# Substitutions in a minibinder against a bacterial anti-sigma factor antagonist

The binder covers a mostly helical surface of a bacterial anti-sigma factor antagonist. One target helix presents small residues, including glycine and alanine, beside a hydrophobic patch of methionine, phenylalanine and valine. Charged side chains lie at the margins.

Target sequence: MAGVEISIKMDGQIGIIAVAGSVDAHTVGDFDKKLKEVLAKTKSIIIDVAALEYIATAGLGALMASFNEVKKGGGNIILAGMSDKVKKVFDTMGFSKVFKIVGSVPEAKSAL

Starting sequence of the 91-residue binder: NLEEEKKVQEINLLIPAFFAYAYELYKLVKEEPNDEKKEKLKREVIRALKKAKEEIERKIEELVEDEEEKEELKERLDFVYKEFVEFLEEQ

Predicted starting complex, target first:
Amino acid sequence: MAGVEISIKMDGQIGIIAVAGSVDAHTVGDFDKKLKEVLAKTKSIIIDVAALEYIATAGLGALMASFNEVKKGGGNIILAGMSDKVKKVFDTMGFSKVFKIVGSVPEAKSAL
Amino acid sequence: NLEEEKKVQEINLLIPAFFAYAYELYKLVKEEPNDEKKEKLKREVIRALKKAKEEIERKIEELVEDEEEKEELKERLDFVYKEFVEFLEEQ
């Protein structure tokens, strides 16, 4: 039924994680695992959320935990392509004041 | 004013910090393979989350001046806490 598809691409020192579908309690483990795989290689991360349909509280927790780790290492995580629906969740929970959110992956690369 | 900017940044991170903490504790429970240890850990984690929630509530009272903003933040924190408790109970 609903699930998550996650792909990773390296563009030089930039790790690009594309997330499609839903990040919830059932799928957050896969999401966290992929985040950790990229964090082991780089601290310059773009999460492409253009196909992200839903993110639950556990997913926001996983994202924030990785963000803390990246910031300690002097890097950043930029979110690209966020839908209005997901953006409302980020706004409501106060995450829009924490993460840089841009319209596209190319824009995110310029912001890193 | 740098002091006001630092205060705003501290306030903005209160709830996201709880999200990160709660997720790491939830992960410990989720990854525990022994059913008996998992149930004990689940109870300990729920107590730790309640304690962290109370600490953040005290910081909200200290740092946030606007009463409507205080209440909004506390309601948001309570919602997140309850969500993580539910996730833990499902483990």

The binder meets this surface with its first and third helices. From the first, Pro16 and Phe19 cover the patch around target Phe95, while Tyr23 and Lys27 reach target Asp32. From the third, Arg76 and Phe79 lie against target Met93, and Glu83, Phe84 and Phe87 gather around target Thr57.

All structures and outcomes here are computed, and none has been confirmed by experiment. Each variant is made from, and compared with, the best design so far, called the parent sequence.

## K7A, E24L and F87N

Together, K7A, E24L and F87N give a predicted gain. Binder position 7 has no steady contact before or after. Leu24 replaces glutamate against target Ala65, plausibly a better match for a methyl group, while Asn87 only grazes target Thr57 and Ala58, which phenylalanine covers. The contributions cannot be separated here, and all three substitutions enter the parent sequence.

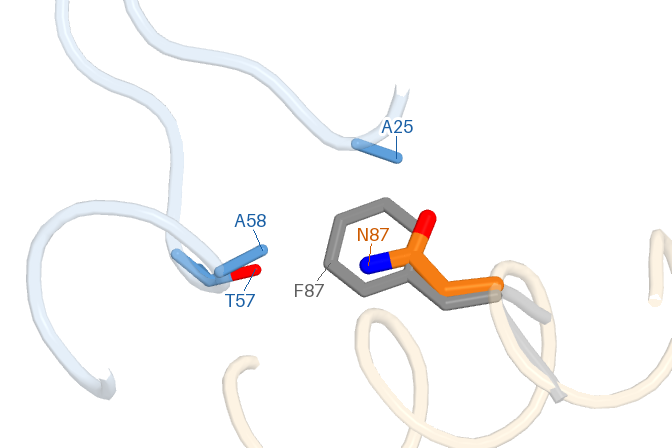
F87N beside target Ala25, Thr57 and Ala58, with the old side chain gray, the new one orange and target residues blue. Dashes in these pictures mark polar contacts in a single prediction; only those that persist from model to model count as bonds in the text.

## P16A

P16A is expected to hurt. In the binder's first helix, the proline ring rests against target Met64, Phe95 and Val98, whereas alanine reaches only Met64. Binder Asn12 also loses target Lys97, and binder Arg76 no longer leans on target Thr92. Reduced coverage of the hydrophobic patch may explain the loss in this background, and proline stays.

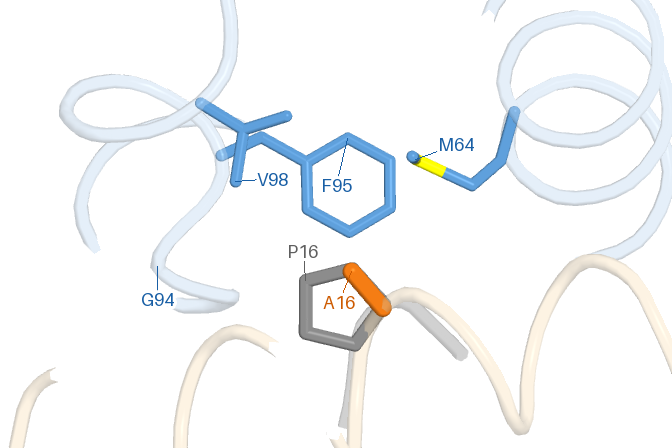
P16A with target Met64, Gly94, Phe95 and Val98.

## L24A

With L24A, the design is less likely to bind, by the model. Binder Leu24 reaches target Ala65, but alanine makes no steady contact. Since the target offers only a methyl group here, the binder probably needs a longer side chain to close the gap. Leucine is retained.

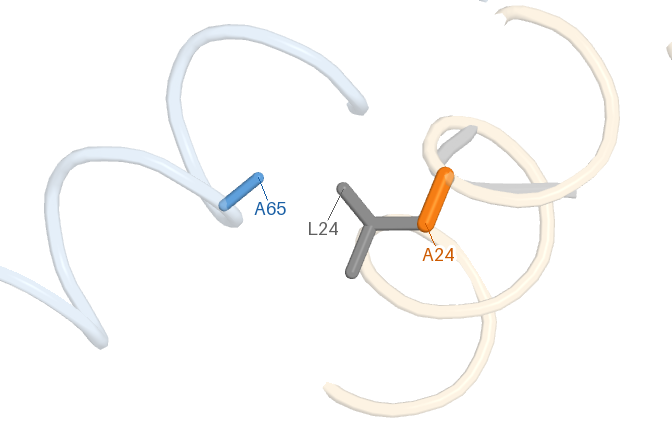
L24A opposite target Ala65.

## F84Y

The predicted effect of F84Y is strongly negative. Phe84, in the binder's third helix, covers target Thr57 and Ala58, and tyrosine keeps only Thr57. A new hydrogen bond from binder Glu83 to target Thr57 does not compensate. The added hydroxyl may be too bulky or too polar for this spot, and the substitution is discarded.

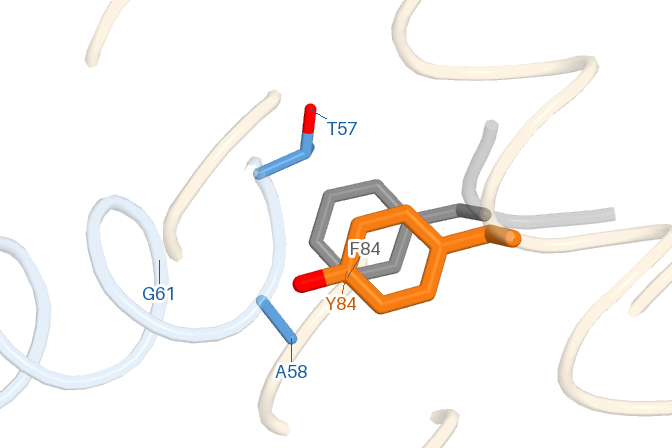
F84Y near target Thr57, Ala58 and Gly61.

## A17N

A17N is expected to help. Ala17, in the binder's first helix, has no steady partner, but asparagine forms a hydrogen bond with target Asn68. Amides both donate and accept hydrogen bonds, so they pair readily. The gain probably comes from extending the interface without sacrificing existing contacts, and Asn17 joins the parent sequence.

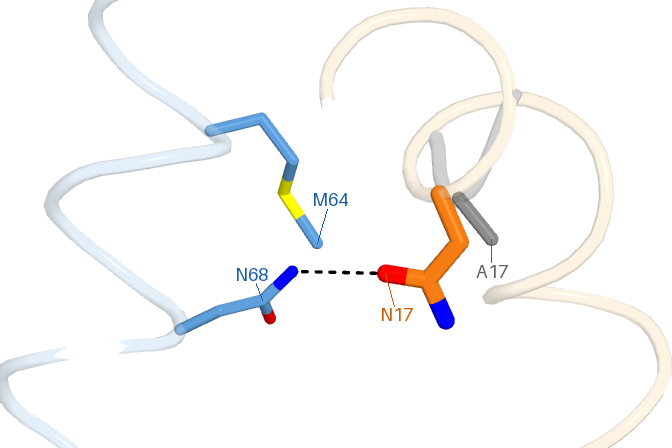
A17N with target Met64 and Asn68.

## P16A, F19I and A22G

Combining P16A, F19I and A22G leaves predicted binding about the same. Binder Ala16 loses target Val98, and Ile19 keeps target Leu60 and Phe95 but gives up Thr57, Gly61 and Met93. Position 22 has no steady contact either way. New interactions, including a hydrogen bond from binder Arg76 to the backbone of target Met93, may offset the losses. The parent sequence stands.

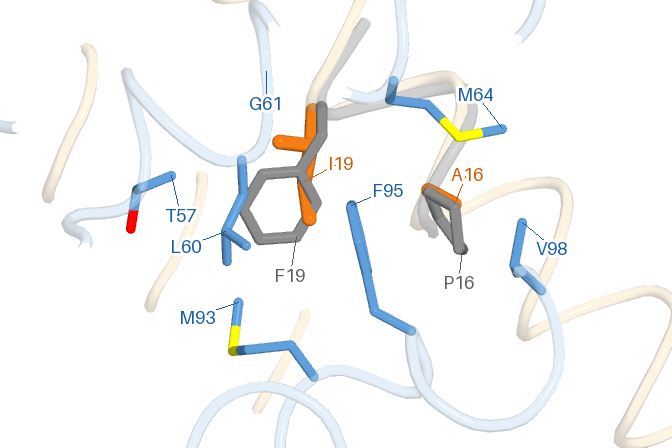
F19I and P16A with target residues including Leu60, Met64, Phe95 and Val98.

## F19Y, E83A and F84M

The predicted effect of F19Y, E83A and F84M is neutral. Each new side chain keeps its predecessor's partners: binder Tyr19 spans the patch around target Phe95, Ala83 touches target Thr57, and Met84 covers target Thr57 and Ala58. Flexible, nonpolar methionine appears able to stand in for phenylalanine, at least in this combination. None is carried forward.

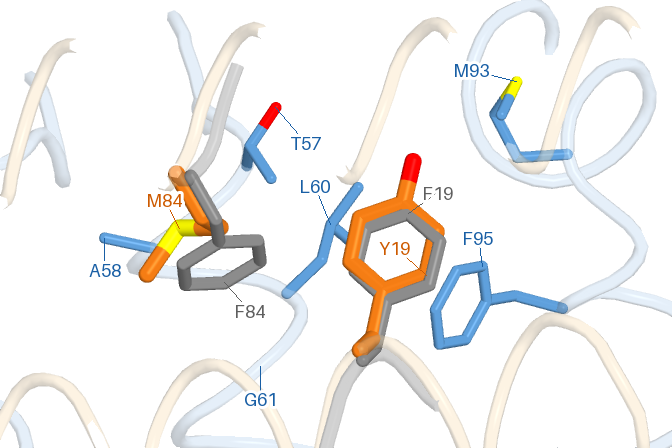
F19Y and F84M with target Thr57, Ala58, Leu60, Gly61, Met93 and Phe95.

## F19A, Y23E and Y26M

F19A, Y23E and Y26M bring a large predicted loss. Binder Ala19 scarcely reaches the patch that phenylalanine covers. Glu23 remains over target Gly61 and Ala62 but loses Val28 and the hydrogen bond to Asp32, and Met26 gives up tyrosine's faint contacts. Lost hydrophobic burial and a negative charge near target Asp32 are both plausible causes. The variant is dropped.

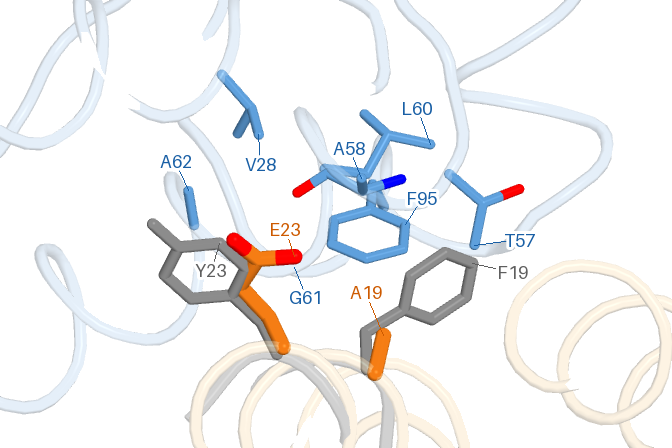
Y23E and F19A with target residues including Val28, Gly61, Ala62 and Phe95.

## F19L, K27Q and E83D

With F19L, K27Q and E83D, the design is about as likely to bind, by the model. Binder Leu19 retains target Thr57, Leu60 and Phe95 but not Gly61 or Met93. Gln27 forfeits the salt bridge to target Asp32, while Asp83 gains a hydrogen bond to target Thr57. These changes may cancel, or each may matter little. The parent sequence is kept.

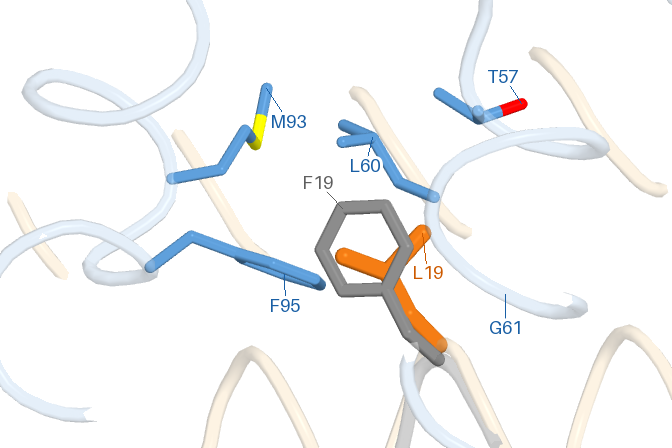
F19L among target Thr57, Leu60, Gly61, Met93 and Phe95.

## P16A in the presence of Asn17

Made in the current parent sequence, P16A causes little predicted change. Binder Ala16 again keeps target Met64 and loses Phe95 and Val98, but this time binder Asn12 forms a hydrogen bond to the backbone of target Gly94. That bond, or the presence of binder Asn17, may cushion the loss. Proline stays, although its advantage seems to depend on context.

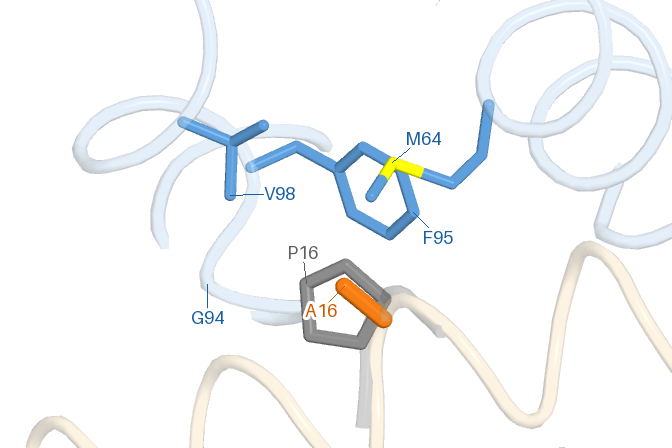
P16A beside target Met64, Gly94, Phe95 and Val98.

## E65K

E65K is expected neither to help nor to hurt. Binder position 65 lies in a loop, where neither glutamate nor lysine steadily contacts the target, so the reversed charge presumably has little to act on. It is not adopted.

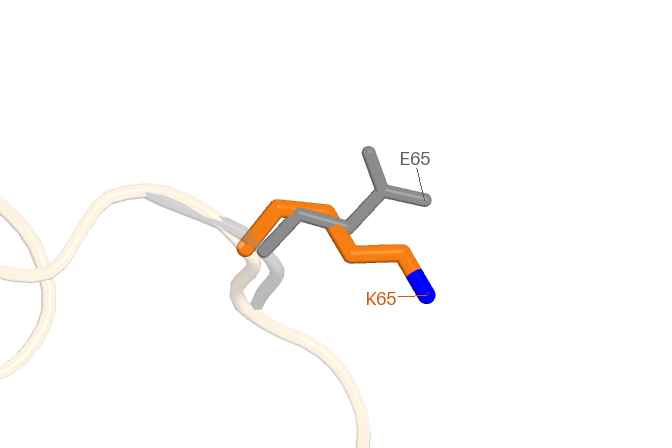
E65K, with no target residue close enough to be drawn.

## P16L, A20L and R76K

P16L, A20L and R76K make the design far less likely to bind, by the model. Binder Leu16 keeps only target Phe95, and Lys76 lacks arginine's hydrogen bond to the backbone of target Thr92. Leu20 extends beyond target Met64 and Ala65 to Asn68, which loses its bond to binder Asn17. Larger side chains may crowd the closely fitted first helix, though no single substitution can be blamed. All are discarded.

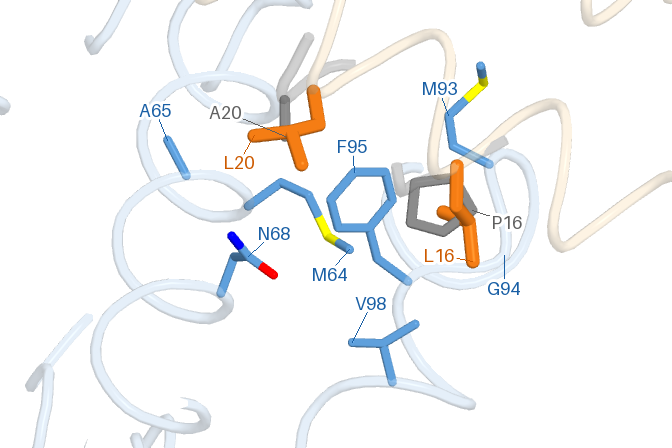
P16L and A20L with target residues including Met64, Ala65, Asn68 and Phe95.

## F84Q

F84Q produces a predicted loss. Binder Gln84 forms a hydrogen bond to target Thr57, as does Glu83, but the ring's cover over target Thr57 and Ala58 disappears, and binder Phe19 slips off target Gly61. As with tyrosine, added polar interactions seem a poor exchange for nonpolar contact here. Phenylalanine remains.

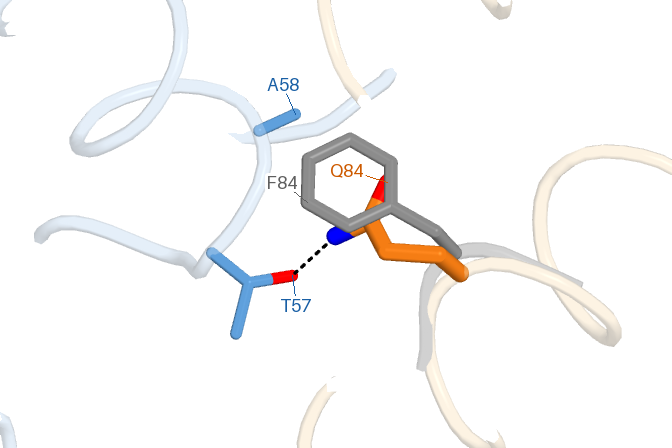
F84Q beside target Thr57 and Ala58.

## Y26F

Predicted binding is essentially unchanged by Y26F. Either ring at this position in the binder's first helix only brushes target Ala25 and Val28, suggesting that the hydroxyl contributes little. The parent sequence keeps tyrosine.

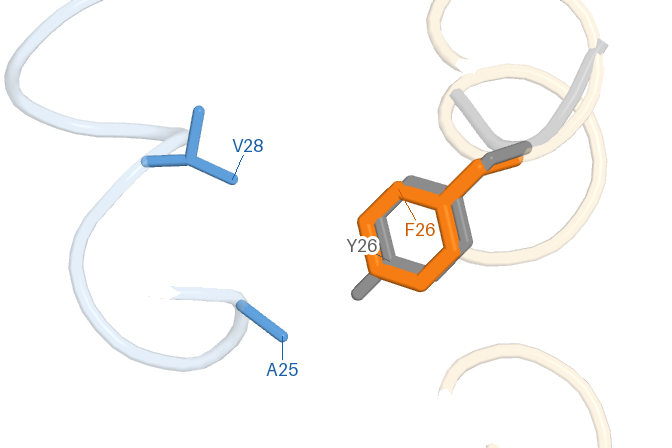
Y26F near target Ala25 and Val28.

## A20Q, K30I and F84I

A20Q, K30I and F84I are expected to hurt greatly. Binder Gln20 gains a hydrogen bond to target Asn68, but both it and binder Leu24 lose target Ala65. Ile30 cannot reproduce lysine's hydrogen bond to the backbone of target Ala25, and the short, branched Ile84 hardly reaches target Thr57. With contacts lost from both binder helices, the cause may be shared. None is kept.

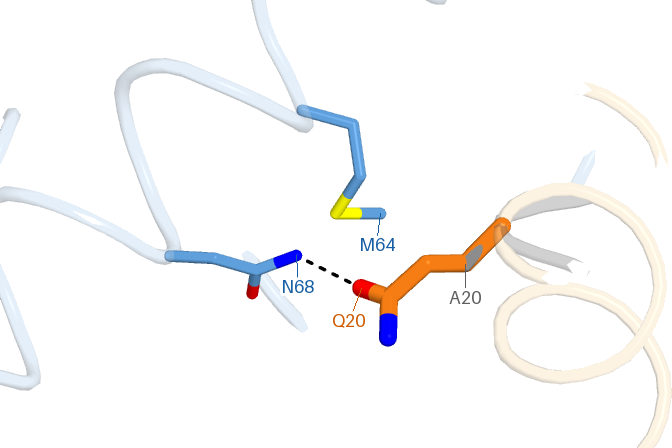
A20Q with target Met64 and Asn68, the old binder laid onto the new pose.

## N12S, A20Q and R76L

For N12S, A20Q and R76L, the predicted effect is negative. Binder Ser12 only skims target Lys97, against which asparagine rests, and binder Leu13 loses target Val98. Leu76 keeps target Met93 but gives up Thr92 and its backbone hydrogen bond. Gln20 retains target Met64 and Ala65 and bonds to Asn68, apparently without making up the difference. The variant is set aside.

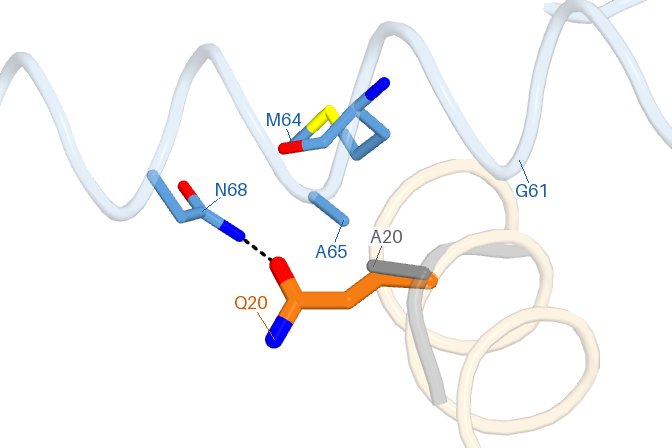
A20Q among target Gly61, Met64, Ala65 and Asn68.

## Y23F, R76K and F84M

Y23F, R76K and F84M yield neither a predicted gain nor a loss. Binder Phe23 keeps tyrosine's neighbors without the hydrogen bond to target Asp32, which suggests that the ring matters more than the hydroxyl. Lys76 here preserves the bond to the backbone of target Thr92, and Met84 again covers target Thr57 and Ala58. The parent sequence is unchanged.

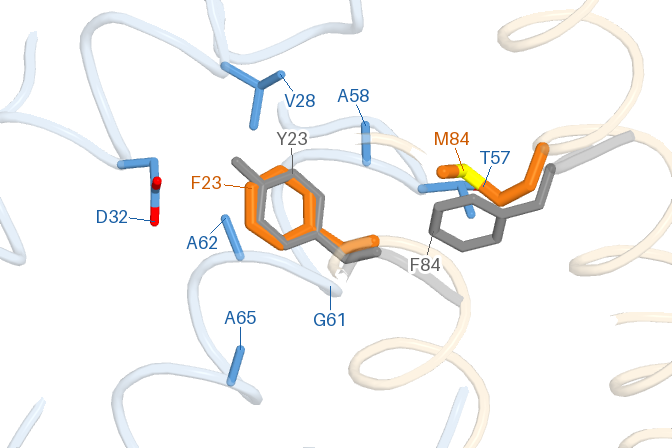
Y23F and F84M with target residues including Val28, Asp32, Thr57 and Ala58.

## D78E

D78E has no appreciable predicted effect. Neither acid at this position in the binder's third helix makes steady contact with the target. Binder Lys27 comes near the like charge of target Lys36, at no evident cost. Aspartate is retained.

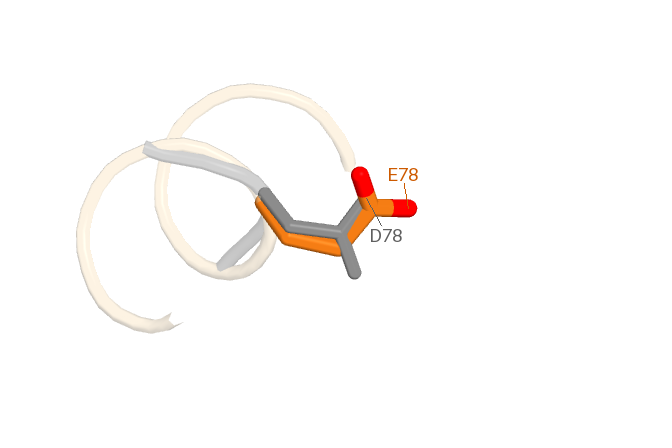
D78E, with no target residue near enough to be drawn.

## The design with K7A, A17N, E24L and F87N

The best design carries K7A, A17N, E24L and F87N. It shows a large predicted gain over the starting sequence, and its interface is modelled with confidence.

Final sequence: NLEEEKAVQEINLLIPNFFAYAYLLYKLVKEEPNDEKKEKLKREVIRALKKAKEEIERKIEELVEDEEEKEELKERLDFVYKEFVENLEEQ

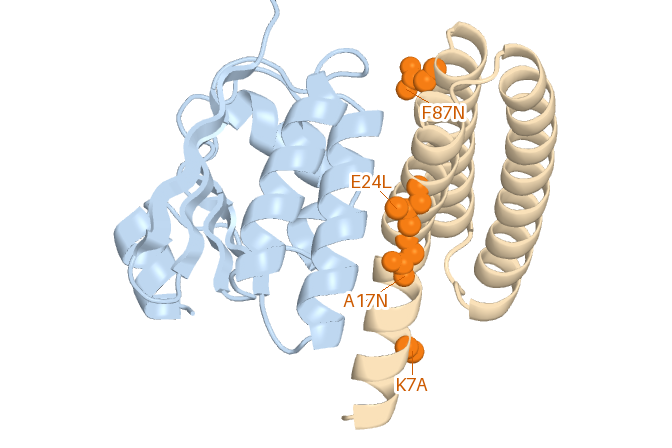
The final complex, with the target pale blue, the binder pale orange and the side chains that differ from the start as orange spheres.

## What the target asks of a binder

The predictions favor a nonpolar center built on binder positions 19, 23 and 84. Position 19 suits a substantial hydrophobic side chain against target Leu60 and Phe95, with tyrosine, leucine and isoleucine each tolerated in place of phenylalanine in combined variants. Position 23 appears to suit an aromatic ring over target Gly61 and Ala62. Position 84 favors phenylalanine, or perhaps methionine, across target Thr57 and Ala58.

Around this center, the predictions favor Leu24 reaching target Ala65 and Asn17 bonding to target Asn68, each supported by a single substitution. Proline matches or exceeds alanine at binder position 16. Less certainly, position 20 suits a small residue, and position 76 a long hydrogen bond donor that reaches the backbone of target Thr92.

The clearest things to avoid are tyrosine or glutamine at binder position 84 and alanine at 24. Enlarging position 20, or removing the rings at 19 and 23 together, also accompanies predicted losses, although always alongside other substitutions. On this surface, a new hydrogen bond seems most likely to help when it leaves the nonpolar contacts intact.